An aspartate, flanked by a glycine and a second aspartate, marks an acidic loop on the target, an arginine repressor from Gemmatimonadota. Beside this loop, strands present a stretch of valine, leucine, isoleucine and methionine side chains.

Target sequence: MKIQRHAAILRVVRERRIESQDELREALSEEGFVVTQATLSRDIRELGLAKLADPQGGAYYAHPHRAALRPDLAQVLPALLVSVDGVGPLLVLKTASGSAGAVTEALDQAGWGEIMGTIAGDDTVLVITRSQKLREAIASRIEDLVRK

Starting minibinder, 94 residues: SPSAAAGLARLRGPPRLRAEDFKSDAEIDAEIDYIRDDVLALLAAIAEENGASGEEDEEELDEEFEESARTLRRILRKEKRKLRRRRRRADDDD

Structure prediction before any mutation:
């Protein structure tokens, strides 16, 4: 899905020095995203990425204002979340197909201390908390972020 | 001991199950089994910790654990089938 792919592109260019589209495509393939060069070029343009000169020589892909394009739960959840459910300390999130990874990345970025761990399948995220009470609080917080 | 508590109180391991990461159904099955066992141990530790507080009904916590375990097993079984299907589809496109 486009949003999930865009989040992966931004993460890769943040974490690695990427000097070419071929390198970016290979890095995305390692994370499970197989894209054509045409799709990747369009994604780069849409994300506002640029090939920036390195003062020490060479060039690399980066976003001039990285904070503006970081995946954020408030942006990711309305686009990708399908349902919230749970039992005991176990929270179950259903997502758009292929999107569980992007949702999990956004949860990790949010840094919610109540979460002991997460597991992302294809369209399902399992979130482990220390109690039913904490799980319910997190579920409510997630639902508030989805509500317009 | 802090290291013993840390080893049992937190989920570790793979955050993502992607079909392209597996070469066979056997690899998928093994990873799902590993995750299931790891999460079950964590859920049991959570139930034990909450029961030791003395403020909650132990029988109710036992029922909650069993329901959580059933839900976990159901979800992982479905995820296993989806992973197997997607991996086989990728092979057929070869």
């Amino acid at each position: 899905m486009k949003i999930q792919r865009h989040a992966a592109i931004l993460r890769v260019v943040r974490e690695r020095r990427i000097e070419s589209q071929d390198e970016l495509r290979e890095a995305l393939s390692e994370e499970g995203f197989v894209v054509t060069q045409a799709t990747l070029s369009r994604d780069i343009r849409e994300l506002g990425l640029a090939k920036l000169a390195d003062p020490q020589g060479g060039a690399y892909y980066a976003h001039p204002h990285r904070a503006a394009l970081r995946p954020d739960l408030a942006q990711v959840l309305p686009a990708l979340l399908v349902s919230v459910d749970g039992v005991g300390p176990l929270l179950v999130l259903k997502t758009a197909s292929g999107s569980a990874g992007a949702v999990t990345e956004a949860l990790d970025q949010a840094g919610w201390g109540e979460i002991m761990g997460t597991i992302a399948g294809d369209d399902t995220v399992l979130v482990i908390t220390r109690s039913q009470k904490l799980r319910e609080a997190i579920a409510s917080r997630i639902e508030d972020l989805v509500r317009k | 001991s802090p290291s013993a508590a840390a080893g049992l109180a937190r989920l570790r391991g793979p955050p993502r199950l992607r079909a392209e990461d597996f070469k066979s159904d056997a690899e998928i099955d093994a990873e799902i089994d590993y995750i299931r066992d790891d999460v079950l141990a964590l859920l049991a530790a959570i139930a034990e910790e909450n029961g030791a507080s003395g403020e909650e009904d132990e029988e109710e916590l036992d029922e909650e654990f069993e329901e959580s375990a059933r839900t976990l097993r159901r979800i992982l079984r479905k995820e296993k089938r989806k992973l197997r299907r997607r991996r086989r589809r990728a092979d057929d496109d070869d």

All structures and changes in binding described here are computed predictions, not measurements.

The binder lays helices 2 and 3 across the target's strands, while the loop after helix 1 makes backbone hydrogen bonds with target A120. The far end of helix 3 meets the acidic pair, target D122 and D123. Each variant edits the template, the best binder so far, and is compared with it.

R18->Y/L76->S/E79->N is predicted to impair binding severely. In the template, loop residue R18 has no stable partner, L76 in helix 3 grazes target L126, and E79 hydrogen-bonds to target T124 and the D122 backbone. The variant cannot be placed reliably, so no new contacts explain the loss.

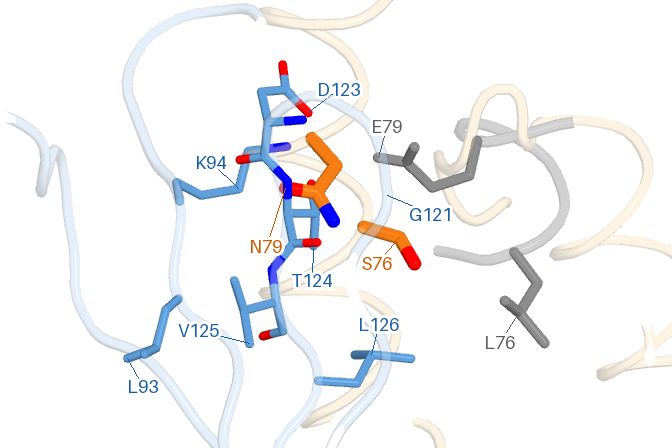
E79->N/L76->S overlaid on the template's pose, with old side chains gray, new ones orange and target residues, including T124 and L126, blue. Only one of the repeated predictions is pictured each time, with dashes for its possible hydrogen bonds; some don't hold up in repeat predictions, and the text doesn't count them.

P14->K/E20->I/I46->S is predicted to impair binding. In the loop, K14 gains a salt bridge to target D108, and position 20 stays uninvolved. In helix 2, I46 had rested against target P89, M116 and R130, whereas serine offers only a hydrogen bond to the R130 backbone. Binder L42 and N50 lose their contacts too, suggesting that the lost nonpolar bulk outweighs the new polar links.

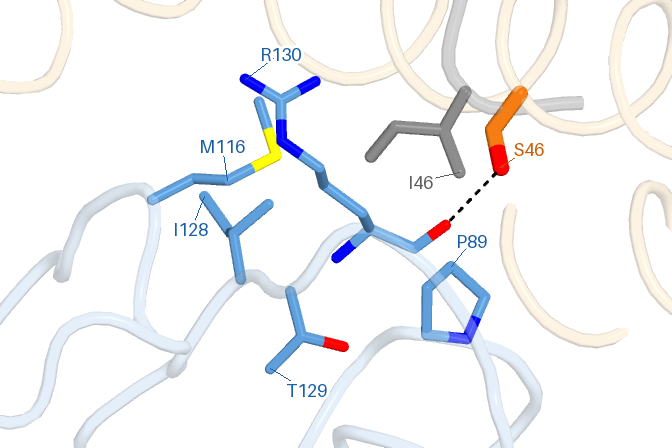
I46->S beside target P89, M116 and R130.

With E64->M/K82->R/R86->Y, predicted binding is greatly impaired. These helix 3 edits replace E64, which lies against target G88 and P89, and the residues forming salt bridges to target D123 and D122. Reduced charge pairing may contribute, but there is no dependable bound structure to show it.

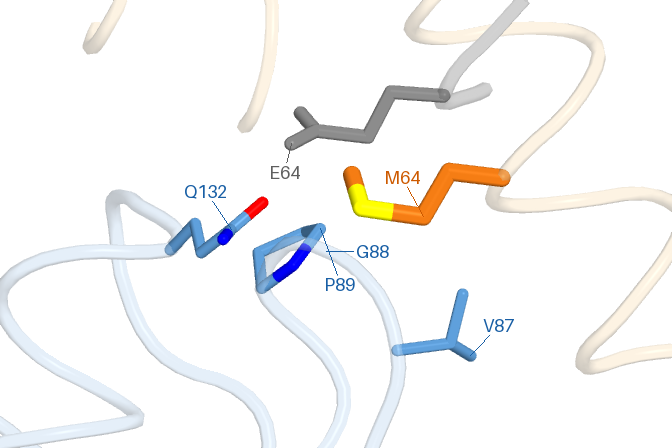
E64->M on the template's pose, near target G88 and P89.

The variant P15->A/I35->Y/E79->D is predicted to impair binding sharply. The template's P15 bonds through its backbone to target A120, and I35 in helix 2 touches target I119. Alanine could loosen the loop, tyrosine could crowd the strand, and aspartate shortens the reach of position 79. With the variant's position uncertain, these remain possibilities.

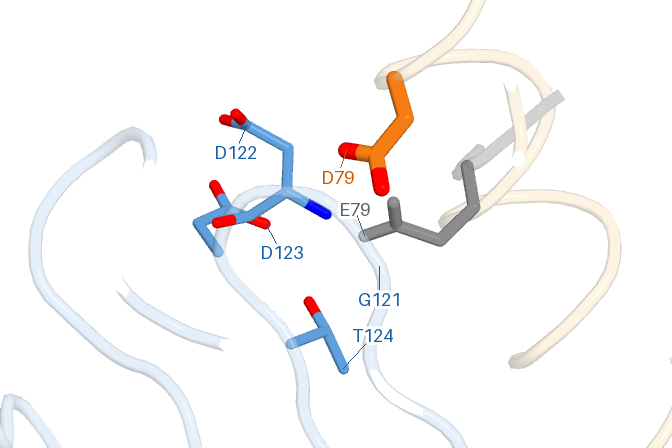
E79->D on the template's pose, beside target G121 through T124.

Together, R10->M/R18->T/R86->H are predicted to impair binding. Position 10 in helix 1 stays marginal, and position 18 still lacks a partner. The clearest change is at 86, where arginine's hydrogen bond to target S97 and salt bridge to D122 give way to a glancing contact. Losing these with little in exchange is a plausible cause.

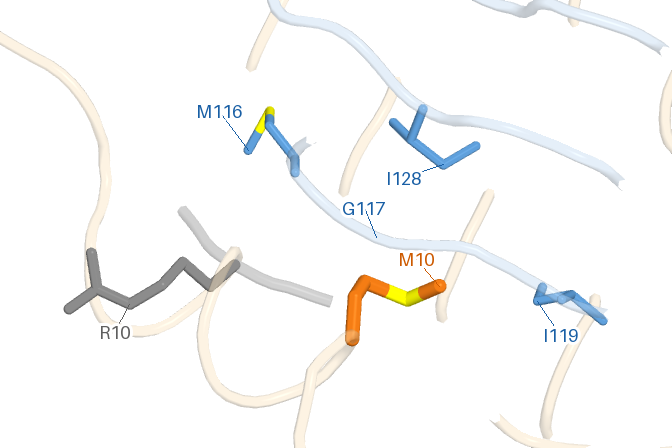
R10->M near target M116 and G117, with the template overlaid on the new pose.

For L11->Y/E20->Y/L42->W, the prediction is severely impaired binding. L11 in helix 1 and L42 in helix 2 meet target I119 and I128, respectively, while E20 has no lasting contact. No reliable complex emerges, perhaps because large aromatic rings cannot fit where the leucines sit.

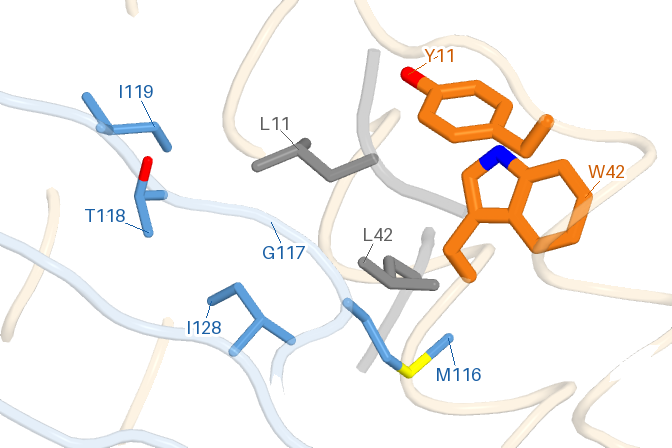
L11->Y/L42->W on the template's pose, near target I119 and I128.

L17->T/I46->Y/T71->I is also predicted to impair binding greatly. The edits span the interface: L17 bonds to the backbone of target A120, I46 nestles among target P89, M116 and R130, and T71 in helix 3 meets target V87. Tyrosine may be too large at 46, though the variant has no trustworthy placement to confirm this.

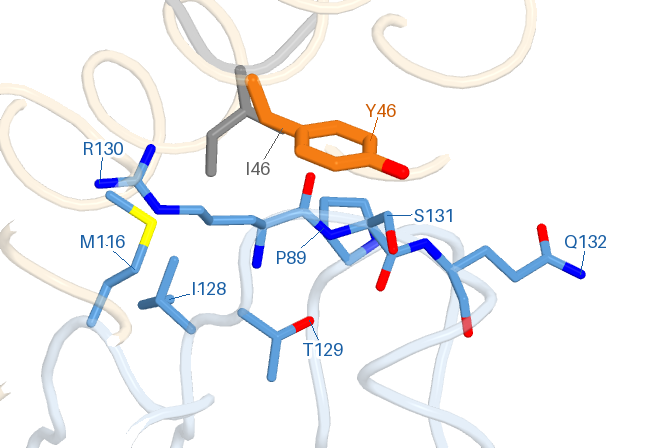
I46->Y on the template's pose, among target P89, M116 and R130.

Introducing R18->Y/T71->S/L76->F is predicted to impair binding. Y18 reaches target K51, F76 meets target I119 and L126, and binder L11, L17 and L43 gain contacts. However, S71 nearly lets go of target V87, and binder I46, S68 and I75 lose their links to target P89, V87 and L126, respectively. The added contacts seem to come at the expense of the existing fit.

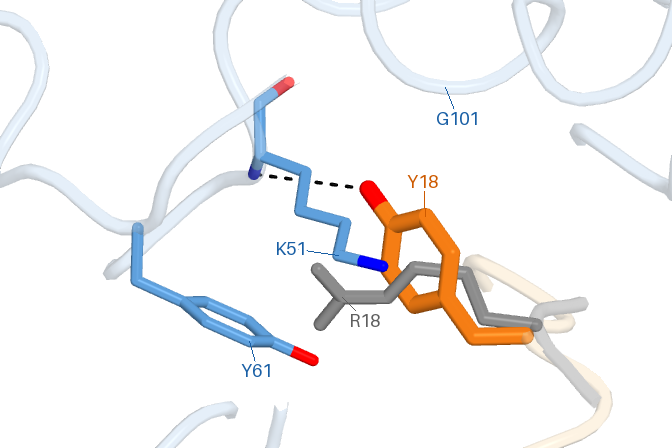
R18->Y near target K51, Y61 and G101, with the template overlaid on the new pose.

A large impairment of binding is predicted for R16->G/S68->A/E79->L. The edits remove the loop's salt bridge from R16 to target E105, the hydrogen bond from S68 to the target V87 backbone, and the hydrogen bonds of E79. The variant has no well-defined placement, and these losses cannot be weighed separately.

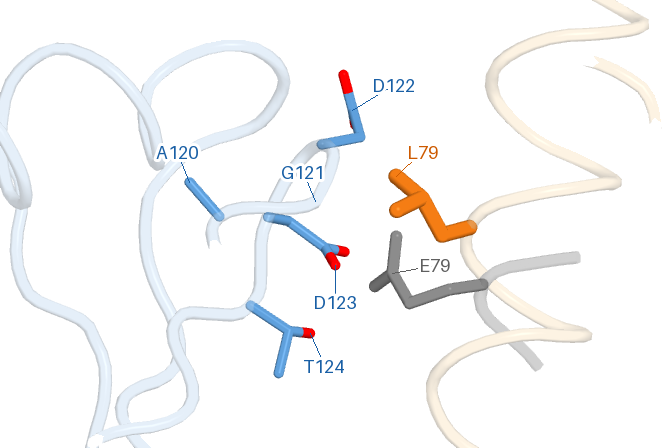
E79->L on the template's pose, beside target A120 through T124.

R16->E/E64->I/E79->S is predicted to impair binding heavily. Glutamate at 16 would face target E105, possibly turning attraction into repulsion. The other edits alter side chains that meet the target's G88 and D122 loops. Again, the bound arrangement is too uncertain to identify a cause.

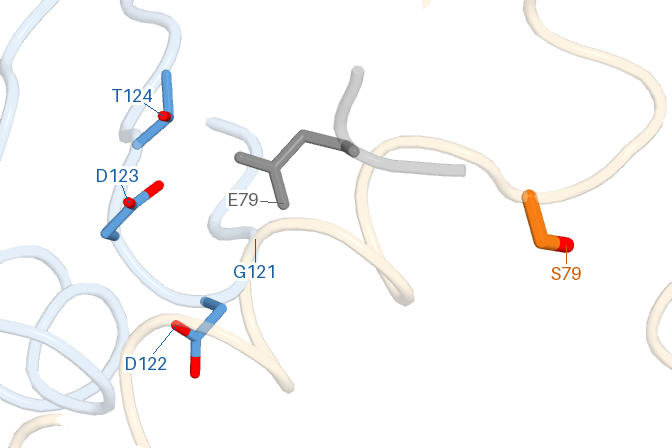
E79->S on the template's pose, near target D122, D123 and T124.

Combining N50->Q/E64->F/E79->K strongly impairs predicted binding. The template's N50, in helix 2, hydrogen-bonds to the backbone of target R130, and E64 lies against target G88 and P89. Lysine at 79 might seem a natural partner for target D123, yet this combination yields no credible complex.

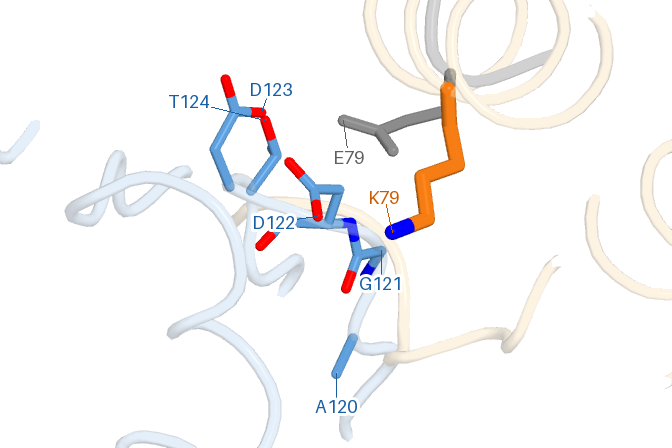
E79->K on the template's pose, near target D122, D123 and T124.

A9->R/N50->S/S68->F is predicted to impair binding severely. A9 in helix 1 only brushes target M116, but N50 and S68 both hydrogen-bond to the target backbone. Serine may be too short at 50, and phenylalanine puts a bulky ring where a hydroxyl met target V87. The variant's own contacts cannot be established.

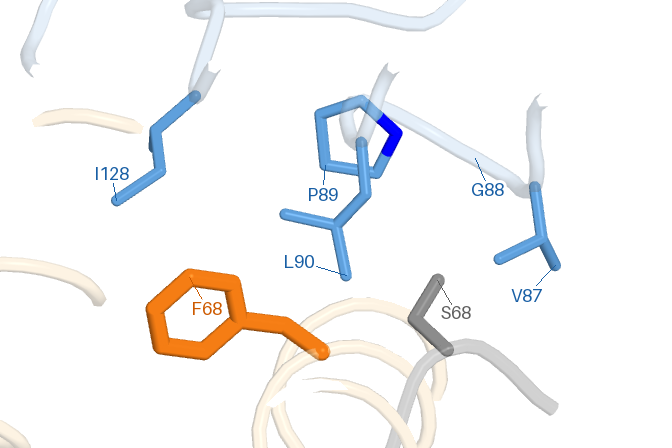
S68->F beside target V87, G88, P89 and L90.

A4->M/P14->H/A90->L is predicted to improve binding. M4 in helix 1 lightly touches target R130, where alanine had no partner, and nearby L8 now meets target M116. H14 rests against target D108, whereas proline only skimmed T118 and I119. Position 90 in helix 3 stays out of contact. Better coverage by helix 1 and the loop may explain the gain, although no edit is isolated. All three pass into the new template.

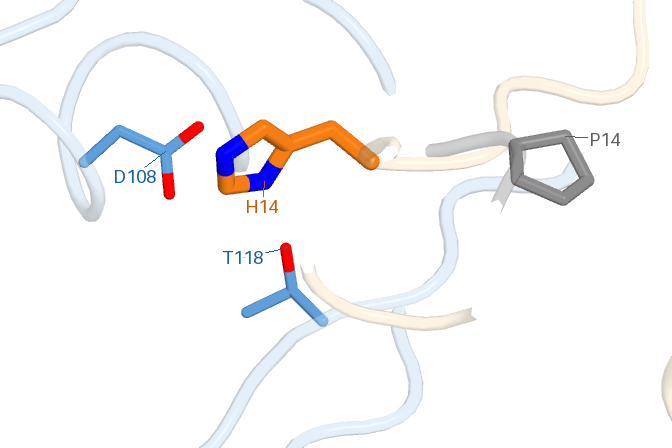
P14->H near target D108 and T118, with the previous template overlaid on the new pose.

On this template, L8->D/E49->A/E79->S is predicted to impair binding. D8 gives up leucine's contact with target M116, a nonpolar side chain poorly matched to a charge. A49 in helix 2 loses the salt bridge that E49 makes to target R130 in this template, and S79 keeps none of glutamate's contacts. Any of these losses could contribute.

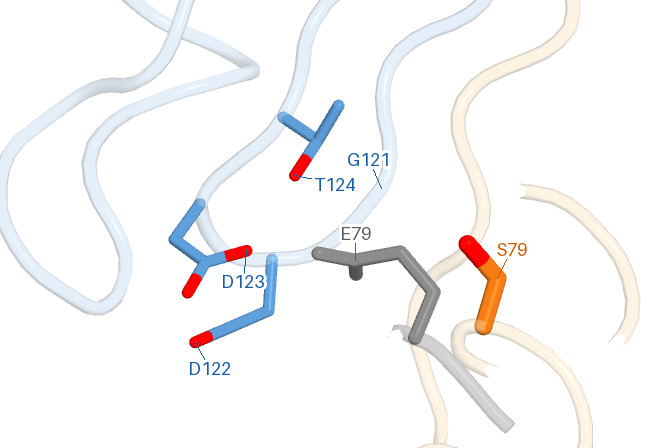
E79->S beside target G121 through T124.

With I75->V/E79->V/R86->L, predicted binding improves. V75 keeps the contacts with target V92 and L126. V79 trades hydrogen bonds for packing against target T124 and removes a negative charge near target D123. L86 lies against target D122, whose salt bridge passes to binder K82, and L76 settles against target L126, although E49 loses its bridge. Less repulsion and a closer fit of helix 3 are plausible reasons. The three edits are carried forward together.

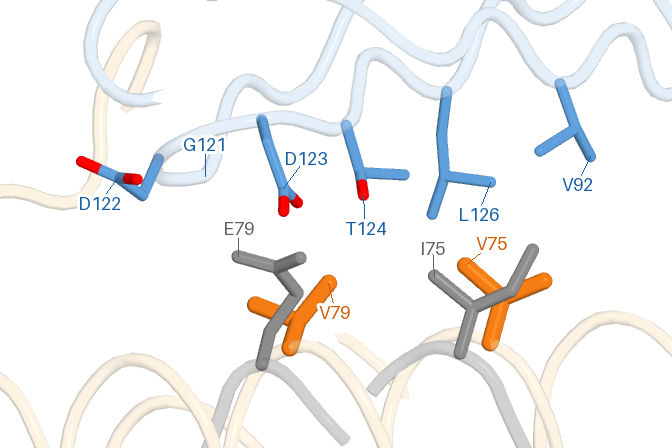
E79->V/I75->V near target V92, D123, T124 and L126.

E64->G/T71->W/V79->H is predicted to impair binding greatly. W71 spreads beyond target V87 and L90 to D85, G86 and V92, and H79 hydrogen-bonds to the target D122 backbone. Meanwhile G64 loses target G88 and P89, N50 loses its hydrogen bond, and V75 and L76 part from target L126. Tryptophan may wedge helix 3 out of place, and glycine may weaken the helix itself.

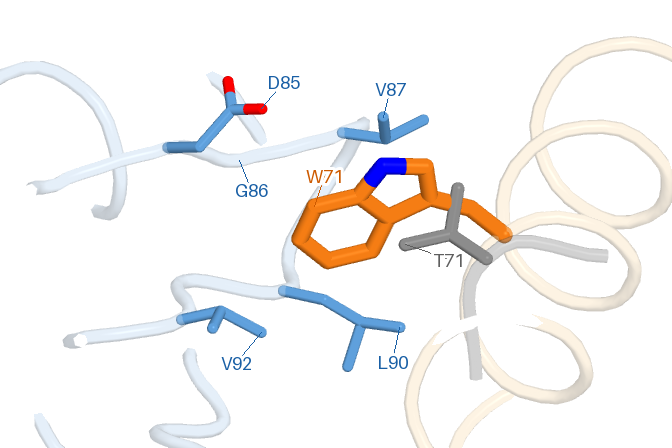
T71->W against target D85, G86, V87, L90 and V92.

The best design overall carries A4->M/P14->H/I75->V/E79->V/R86->L/A90->L and is predicted to bind better than the starting design, with a confidently modelled interface.

Final sequence: SPSMAAGLARLRGHPRLRAEDFKSDAEIDAEIDYIRDDVLALLAAIAEENGASGEEDEEELDEEFEESARTLRRVLRKVKRKLRRLRRRLDDDD

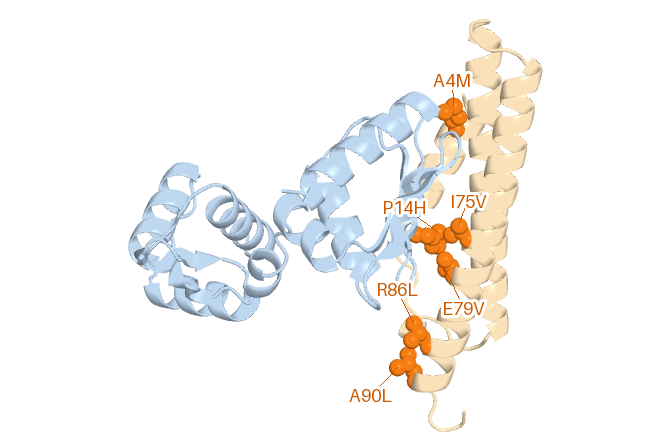
The final complex, with the target pale blue, the binder pale orange and side chains that differ from the start as orange spheres.

The predictions favor a binder that covers this target's strands with nonaromatic, nonpolar side chains. Binder M4 and L8 meet target M116, I35 and L42 meet target I119 and I128, and L43 and I46 gather at target P89. Along helix 3, compact T71 covers target V87 and L90, while V75, L76 and V79 cover target V92, L126 and T124.

Polar contacts frame this core. The binder backbone at P15 and L17 pairs with target A120, N50 bonds to the target R130 backbone, and E64 and E67 lie along target V87 to P89. At the acidic loop, the favored arrangement is a positive K82 bridging target D122 and D123, flanked by uncharged V79 and L86.

Because the edits come in groups, the cautions are inferences. The predictions disfavor variants with aromatic rings at binder positions 11, 35, 42, 46, 68 or 71, or with small polar residues replacing L8 or I46. They also disfavor added contacts that displace those already holding helices 2 and 3 against the target.